A protein surface that mixes positive charge with exposed hydrocarbon poses a double problem: a partner must cover the nonpolar groups without stranding the charged ones away from water. The site on the UPF0102 protein AUK05_03195, from Candidatus Shapirobacteria, was of this kind. A helical stretch displayed arginine and lysine near aliphatic side chains, and a loop carried isoleucine, proline and phenylalanine between lysines.

The target sequence was: MRIKEENFNKGRYGEKMALEYLLKKGYELIDQNYSIKIPFKGEIDLIMRDKDRLVFVEVKYKYNDRLGVPEEMIDKRKISKIKRVAEIYIVLNKPTEEKFRIDAVCILGDQIKHYQNLY

The starting design, a helical minibinder of 94 residues, was: MFTQEDIEEILFLVYAIKFGDDQDVKEVKEYMKSQGFSDERIEKLVETAKKIADYIAGMSKSEYILLASGIYNLLKEKGEEAEKFVNELFKEIL

Modelled complex:
């Protein structure tokens, strides 16, 4: 096997870091990279459970801060789209959890910040 | 008349028009352009979706999600047979 780690997708690296971080906080993993096409095309990076709540997680990863911080990539438009996918997920999967929220996990290099209830 | 691909885009457009916003509609159109749809084809699908959205004006978001998902699954399972059925259904609306 040649050196494959340097070809690692940075998005997948960030998702792995976010998942491990949330698991250590006591969250449970429900799904990764949930994707739909109909009736709205979109993807959710992580679907977690925090006690009795569904948590739909957007992961933002930046290697450094040269083009701003990861929080600047979390705008109202992006959150609105995540909400549409989350609503579709709930209708199609009929989860037992009665409440949900949308979170972001922002990673700058090795620093992780968890923002809750973005919508 | 509409291919399976056309029907899928119509279902997306209906959602964007009825439950989304103008930016959602714009992004669906941009997606279709990126997939090689001609401007003429896109315009036809948008017009079709607007008529369908008007026809189902009383349908809730949850009801539409289930309907659209059901149509999508039928197309995947039955192919041309489902395509013909959906086209006949759209014909009664249009």
């Amino acid at each position: 096997m040649r050196i494959k780690e340097e070809n690692f997708n940075k998005g997948r690296y960030g998702e792995k870091m976010a998942l491990e971080y949330l698991l250590k906080k006591g969250y449970e993993l429900i799904d990764q990279n949930y994707s739909i096409k109909i009736p709205f095309k979109g993807e959710i990076d992580l679907i977690m459970r925090d006690k009795d709540r569904l948590v739909f997680v957007e992961v933002k990863y930046k290697y450094n801060d040269r083009l701003g911080v990861p929080e600047e990539m979390i705008d109202k438009r992006k959150i609105s789209k995540i909400k549409r996918v989350a609503e579709i997920y709930i209708v199609l999967n009929k989860p037992t959890e009665e409440k949900f929220r949308i979170d972001a996990v922002c990673i700058l290099g090795d620093q992780i910040k968890h923002y809750q209830n973005l919508y | 008349m509409f291919t399976q691909e056309d029907i899928e885009e119509i279902l997306f457009l209906v959602y964007a028009i009825k439950f989304g916003d103008d930016q959602d509609v714009k992004e669906v159109k941009e997606y279709m352009k990126s997939q090689g749809f001609s401007d003429e084809r896109i315009e036809k699908l948008v017009e079709t979706a607007k008529k369908i959205a008007d026809y189902i004006a009383g349908m809730s978001k949850s009801e539409y999600i289930l309907l659209a998902s059901g149509i999508y699954n039928l197309l995947k399972e039955k192919g041309e047979e489902a395509e013909k059925f959906v086209n006949e259904l759209f014909k009664e609306i249009l």

All structures here were predicted, and every binding outcome was computed from their interfaces rather than measured. Each round mutated the running best, initially the starting design, and was compared with it.

Round 1 introduced F19D/S62V. In the binder, Phe19 on helix 1 grazed the target's Arg84, and Ser62 on helix 4 lay against the target's Val91. Computed binding went down. Val62 kept the Val91 contact, but Asp19 sat near the target's Glu87, and binder Glu8 lost its salt bridge to target Lys37. Repulsion between the carboxylates was a plausible cause, although neither mutation was tested alone.

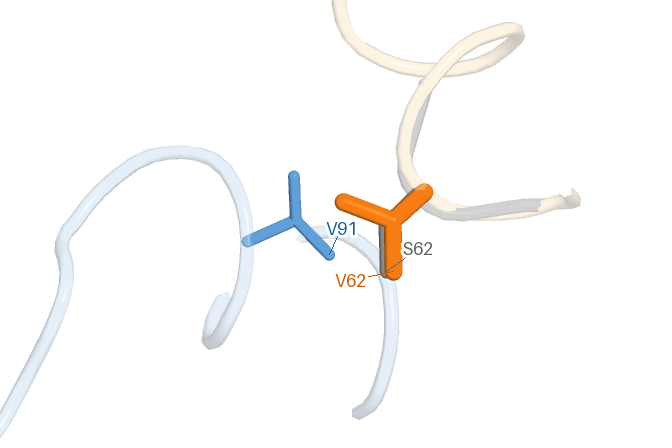
S62V is shown beside target Val91, with the old side chain in gray, the new one in orange and target residues in blue, as in all close-ups. The close-ups each come from a single predicted structure, whose polar contacts are dashed; some don't hold up in repeat predictions, and the text doesn't count them.

Round 2 tried L66I/S69K on helix 4, where Leu66 rested on the target's Val91 and Ser69 brushed its Leu92. The pair was predicted to diminish binding. Ile66 still met Val91, Lys69 lay against Leu92, and binder Phe12 gained contact with target Pro39. These contacts did not explain the decline, though a charge beside leucine may have been unfavorable.

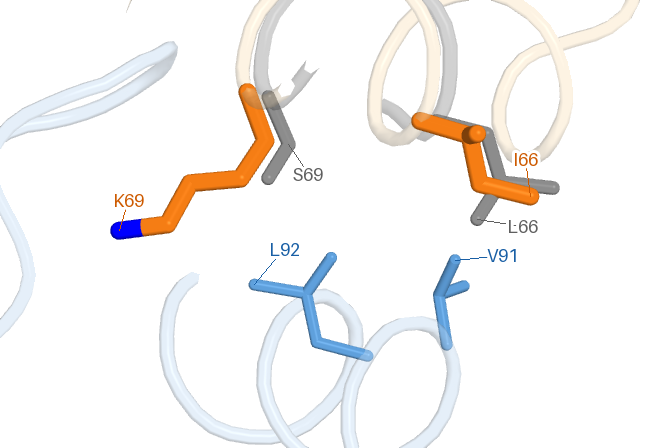
L66I/S69K is shown with target Val91 and Leu92.

In round 3, E27A/Y72W replaced Glu27 on helix 2, which formed salt bridges with the target's Arg77 and Lys81, and Tyr72 on helix 4, which covered its Ile38. Predicted binding was greatly reduced, and the complex could not be modelled reliably. Alanine cannot form ion pairs and tryptophan needs more room, so either change could have been responsible.

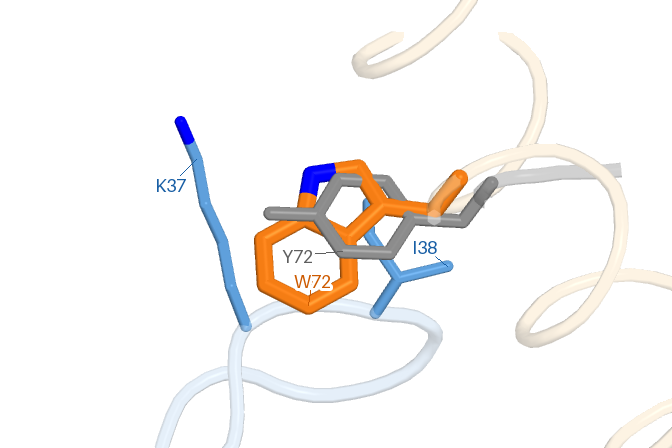
Y72W is shown with target Lys37 and Ile38.

Round 4 combined L11V/S69N. Leu11 on helix 1 leaned on the target's Ile38, while Ser69 had only marginal contact with Leu92. The variant was less likely to bind, by the model. Val11 touched Ile38 and Pro39, Asn69 met Leu92, and binder Phe12 gained contact with the target loop from Lys37 to Pro39. The Glu8 bridge to Lys37 disappeared, suggesting that helix 1 had settled less favorably despite the added packing.

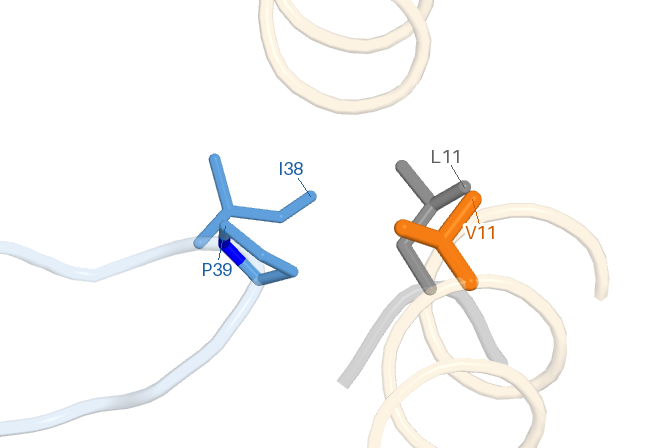
L11V is shown with target Ile38 and Pro39.

Round 5 made Y15P in helix 1, removing a ring that lay against the target's Pro39 and Phe40. The mutation was predicted to be strongly deleterious, and no dependable binding geometry emerged. Proline lacks both the aromatic surface and the backbone NH that a helix needs, so packing and fold may have suffered together.

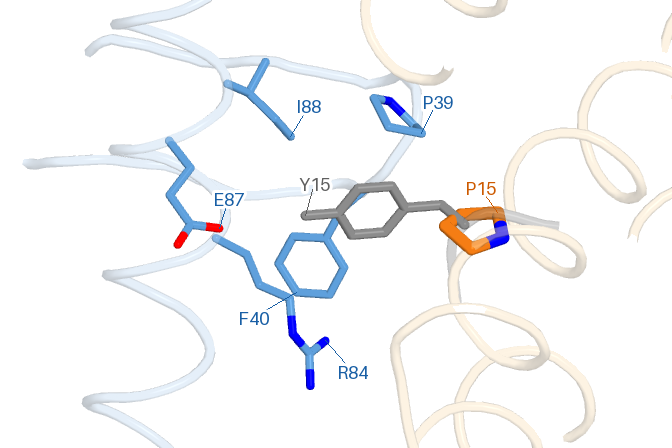
Y15P is shown with target Pro39, Phe40, Arg84, Glu87 and Ile88.

Round 6 tested D24N. Asp24 on helix 2 formed salt bridges with the target's Arg77 and Arg84 and also rested against the latter. Computed binding went down sharply, leaving the binder's placement uncertain. Asparagine is nearly the same size as aspartate but neutral, which pointed to the importance of negative charge here.

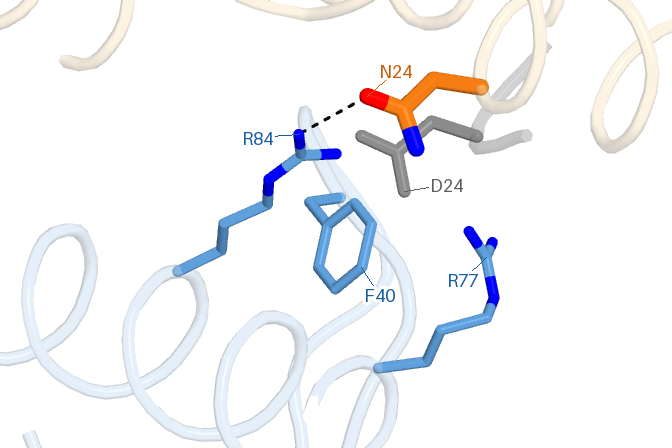
D24N is shown with target Phe40, Arg77 and Arg84.

Round 7 brought I65E to helix 4, where Ile65 nestled among the target's Ile88, Val91 and Leu92. By the model, this design was far less likely to bind, and it had no trustworthy docked structure. A carboxylate in that nonpolar patch would presumably have given up its water without finding a compensating charge.

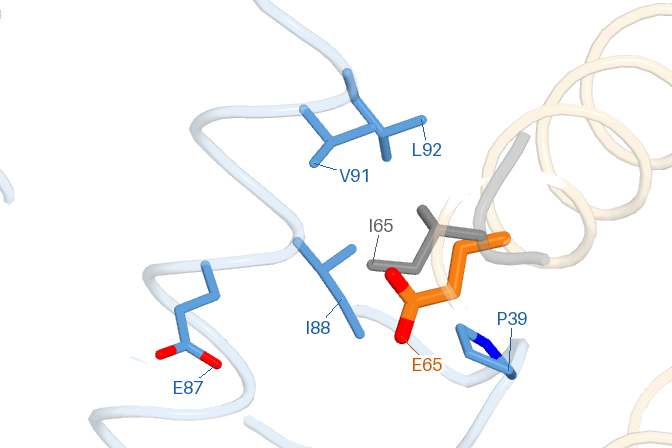
I65E is shown with target Pro39, Glu87, Ile88, Val91 and Leu92.

In round 8, D24E lengthened the binder residue that bridged the target's Arg77 and Arg84. Predicted binding was reduced. Glu24 kept the Arg84 bridge and touched Phe40 but no longer paired with Arg77, while binder Tyr31 gained a hydrogen bond to target Lys41. Taken with D24N, this suggested that the position needed both the charge and the short reach of aspartate.

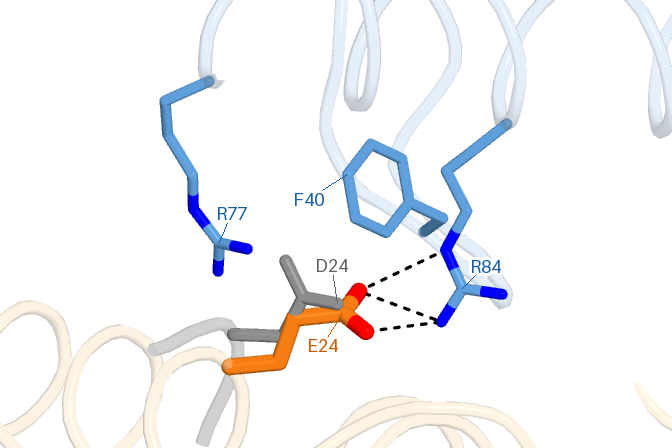
D24E is shown with target Phe40, Arg77 and Arg84.

Round 9 introduced Y72E/F85E. Tyr72 lay on the target's Ile38, whereas Phe85 on helix 5 had no persistent contact with the target. Computed binding went up, and both mutations were carried into the new running best. Glu72 still touched Ile38, and Glu85 remained clear of the interface. With no salt bridge from either residue, the contacts left the gain unexplained. Added negative charge may have suited the basic site, but the separate contributions were unknown.

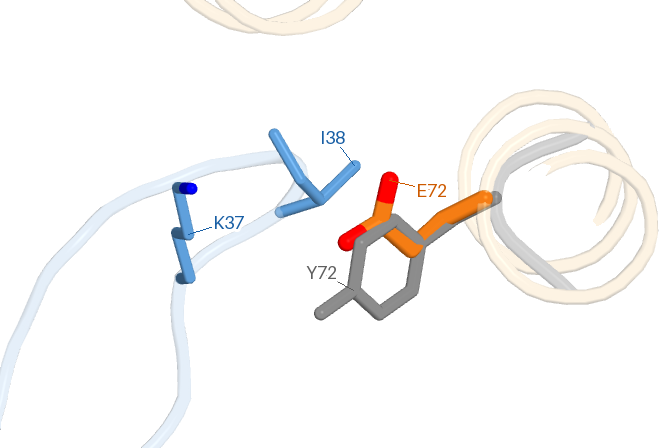
Y72E is shown with target Lys37 and Ile38.

Round 10 tested Q23E on helix 2, where Gln23 lay along the target's Arg77. The mutation was predicted to be roughly neutral and was not kept. Glu23 only skimmed Arg77 and formed no salt bridge. An acid near an arginine apparently offered little without the geometry for pairing.

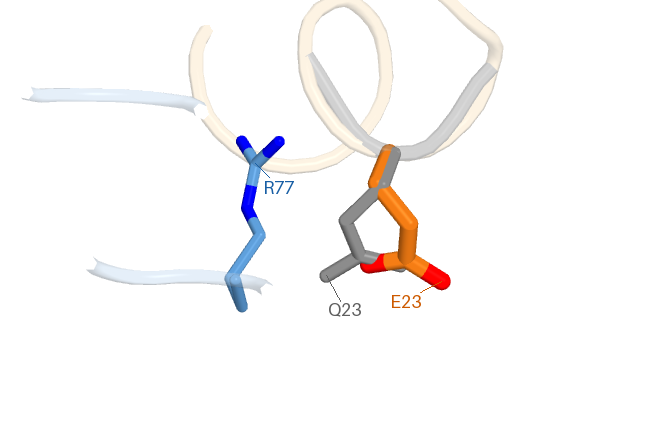
Q23E is shown with target Arg77.

Round 11 made D21T in the loop between helices 1 and 2, where Asp21 paired with the target's Arg77 and Arg84. Predicted binding was severely reduced. Thr21 retained only a glancing contact with Arg77. Binder Ile65 gained contact with target Pro39, and binder Asp24 lost a contact with Phe40 present in the running best. The likeliest cause was the loss of the salt bridges, which a hydroxyl could not replace.

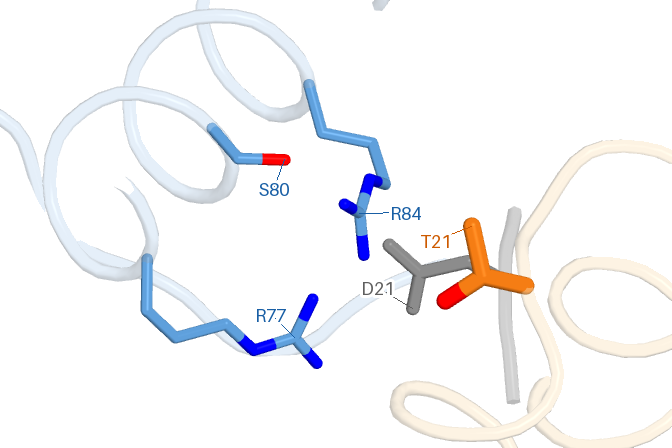
D21T is shown with target Arg77, Ser80 and Arg84.

Round 12 paired E8D/L66T. Glu8 on helix 1 bridged to the target's Lys37 and touched Ile38, and Leu66 covered Val91. Together they were predicted to diminish binding greatly. Asp8 kept Ile38 but lost the bridge, and Thr66 scarcely reached Val91. Elsewhere, binder Tyr15 lost contact with Arg84, Asp21 lost its bridge to that arginine, and Asp24 left Phe40. The shorter side chains may have loosened the whole interface, though their effects could not be separated.

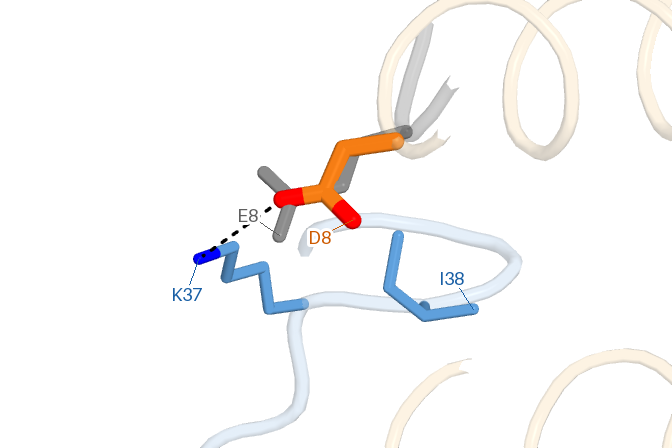
E8D is shown with target Lys37 and Ile38.

In round 13, Q23W/I65L changed Gln23, beside the target's Arg77, and Ile65, set against its Ile88, Val91 and Leu92. Computed binding went down steeply, and the model could not place the binder with confidence. Tryptophan may have crowded the arginine, or leucine's different branching may have fitted the patch poorly.

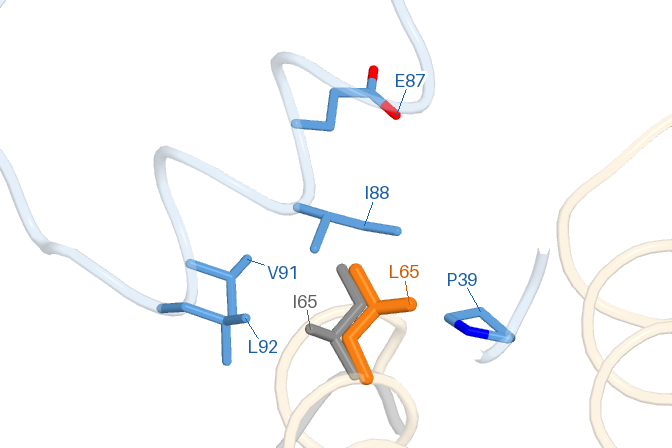
I65L is shown with target Pro39, Glu87, Ile88, Val91 and Leu92.

Round 14 tried F12N on helix 1, where Phe12 rested against the target's Phe40 and Lys41. The mutation was predicted to boost binding and joined the running best. Asn12 formed a hydrogen bond to the backbone of Lys37 and lay against Ile38 and Pro39, while binder Asp24 lost its Phe40 contact. Loops often leave backbone groups exposed, and a compact amide that satisfied one was probably worth more here than an aromatic ring.

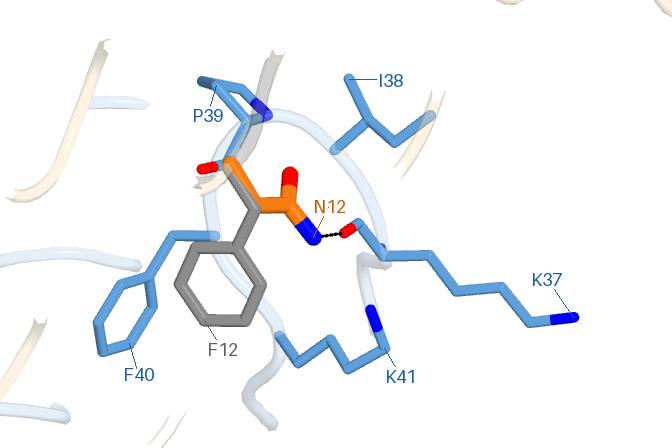
F12N is shown with the target loop from Lys37 to Lys41.

Round 15 applied N12Y to the residue that now bonded to the target's Lys37 backbone and touched Ile38 and Pro39. The design was less likely to bind, by the model. Tyr12 lay on Phe40 and Lys41, as phenylalanine had, and the hydrogen bond was gone. A polar group alone was apparently insufficient, since tyrosine carried its hydroxyl at the end of a long, rigid side chain.

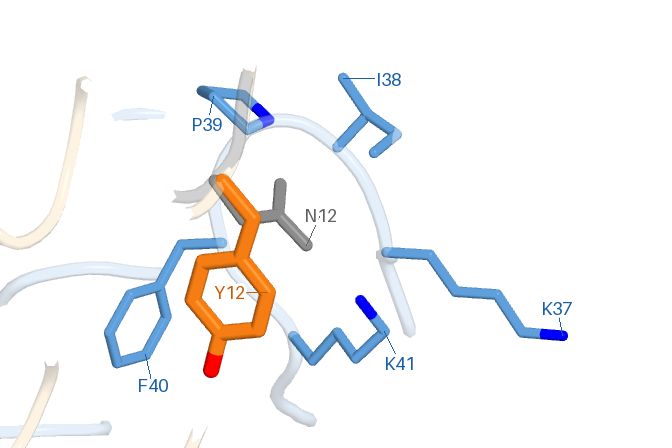
N12Y is shown with the target loop from Lys37 to Lys41.

Round 16 introduced L11K, where binder Leu11 met the target's Ile38. Predicted binding was reduced by a wide margin. Lys11 still touched Ile38, but binder Tyr15 lost Arg84 and binder Ala68 lost Pro39. A positive charge against a nonpolar residue in a lysine-flanked loop may have disturbed the surrounding fit.

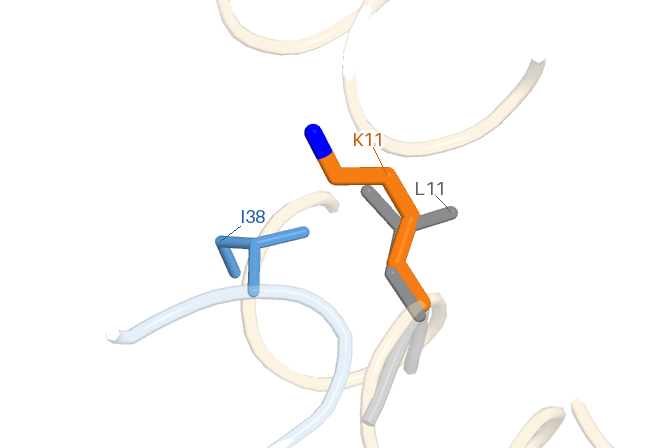
L11K is shown with target Ile38.

Round 17 combined N12Y/Q23F, replacing Asn12, with its bond to the target's Lys37 backbone, and Gln23, which flanked Arg77. The combination was predicted to be highly deleterious. Tyr12 touched only Phe40, Phe23 hardly met Arg77, and binder Tyr15 lost Arg84. Because N12Y alone had cost less, the ring at position 23 probably added a penalty.

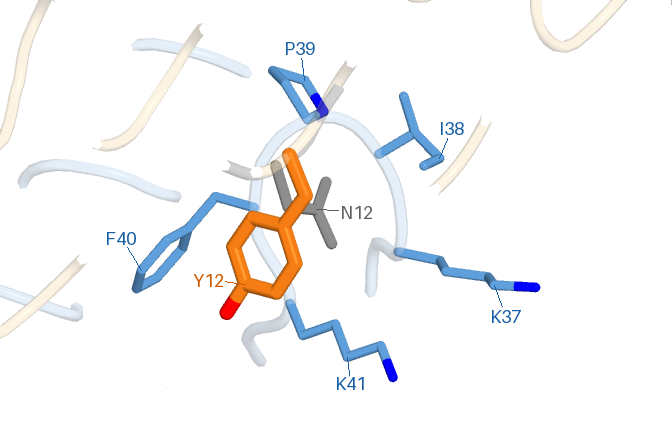
N12Y is shown with target Lys37, Ile38, Pro39, Phe40 and Lys41.

Round 18 made S62W/E72K on helix 4, where Ser62 adjoined the target's Val91 and Glu72 its Ile38. Computed binding went down a long way. Trp62 spread across Glu87 and Val91, and Lys72 kept the Ile38 contact. Charge reversal near the basic loop would fit both this result and round 9, but the bulk of tryptophan could equally have been responsible.

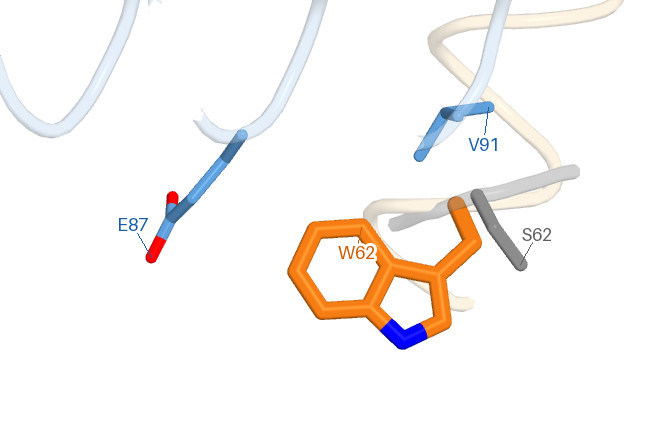
S62W is shown with target Glu87 and Val91.

Round 19 tested E9K on helix 1, where Glu9 formed a salt bridge with the target's Lys41 in the running best. Predicted binding was essentially unchanged, and the mutation was not kept. Lys9 made no lasting target contact, while binder Tyr64 gained one with Pro39. The bridge was probably peripheral, in a place where lysine could turn toward water.

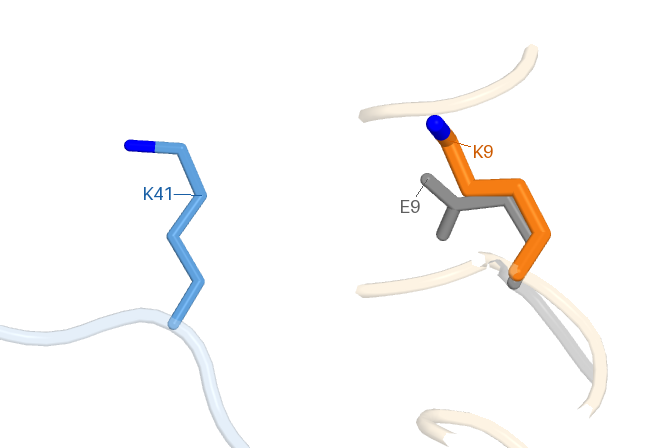
E9K is shown with target Lys41.

The best design overall came from round 14 and carried F12N/Y72E/F85E. Its predicted binding was greatly improved over the start, and its interface was modelled with confidence.

The final sequence was: MFTQEDIEEILNLVYAIKFGDDQDVKEVKEYMKSQGFSDERIEKLVETAKKIADYIAGMSKSEYILLASGIENLLKEKGEEAEKEVNELFKEIL

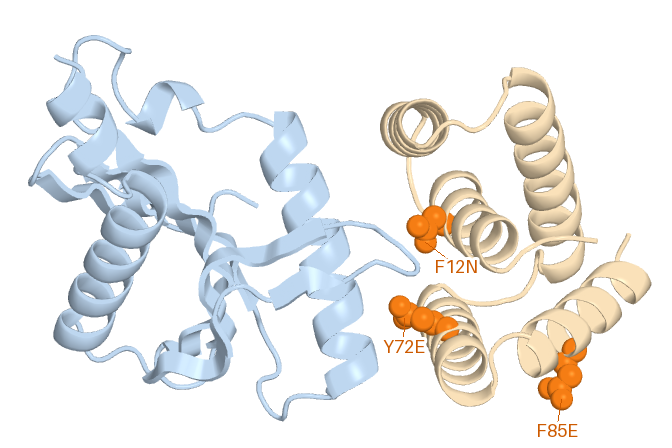
The whole final complex is shown with the target in pale blue, the binder in pale orange and the side chains that differ from the start as orange spheres.

The predictions favored a binder that met each part of this target with its own chemistry. Against the target's Arg77 and Arg84, they favored aspartate at binder positions 21 and 24. Glu27 also paired with Arg77 and Lys81, although its contribution was never isolated. Against the target's Ile88, Val91 and Leu92, they favored nonpolar Ile65, with Leu66 alongside. At the target loop, they favored Leu11 on Ile38, Tyr15 on Pro39 and Phe40, and a small amide at position 12 that could reach the Lys37 backbone. Glutamates at 72 and 85 were favored as a pair, while positions 9 and 23 tolerated the changes of charge tried there.

The predictions argued against neutralizing either aspartate, lengthening Asp24, placing glutamate at 65 or lysine at 11, and putting proline at 15. Aromatic rings were disfavored at 12 and probably at 23. Additional contacts did not by themselves raise computed binding, which seemed to depend more on where each charge, hydrogen bond and nonpolar surface lay.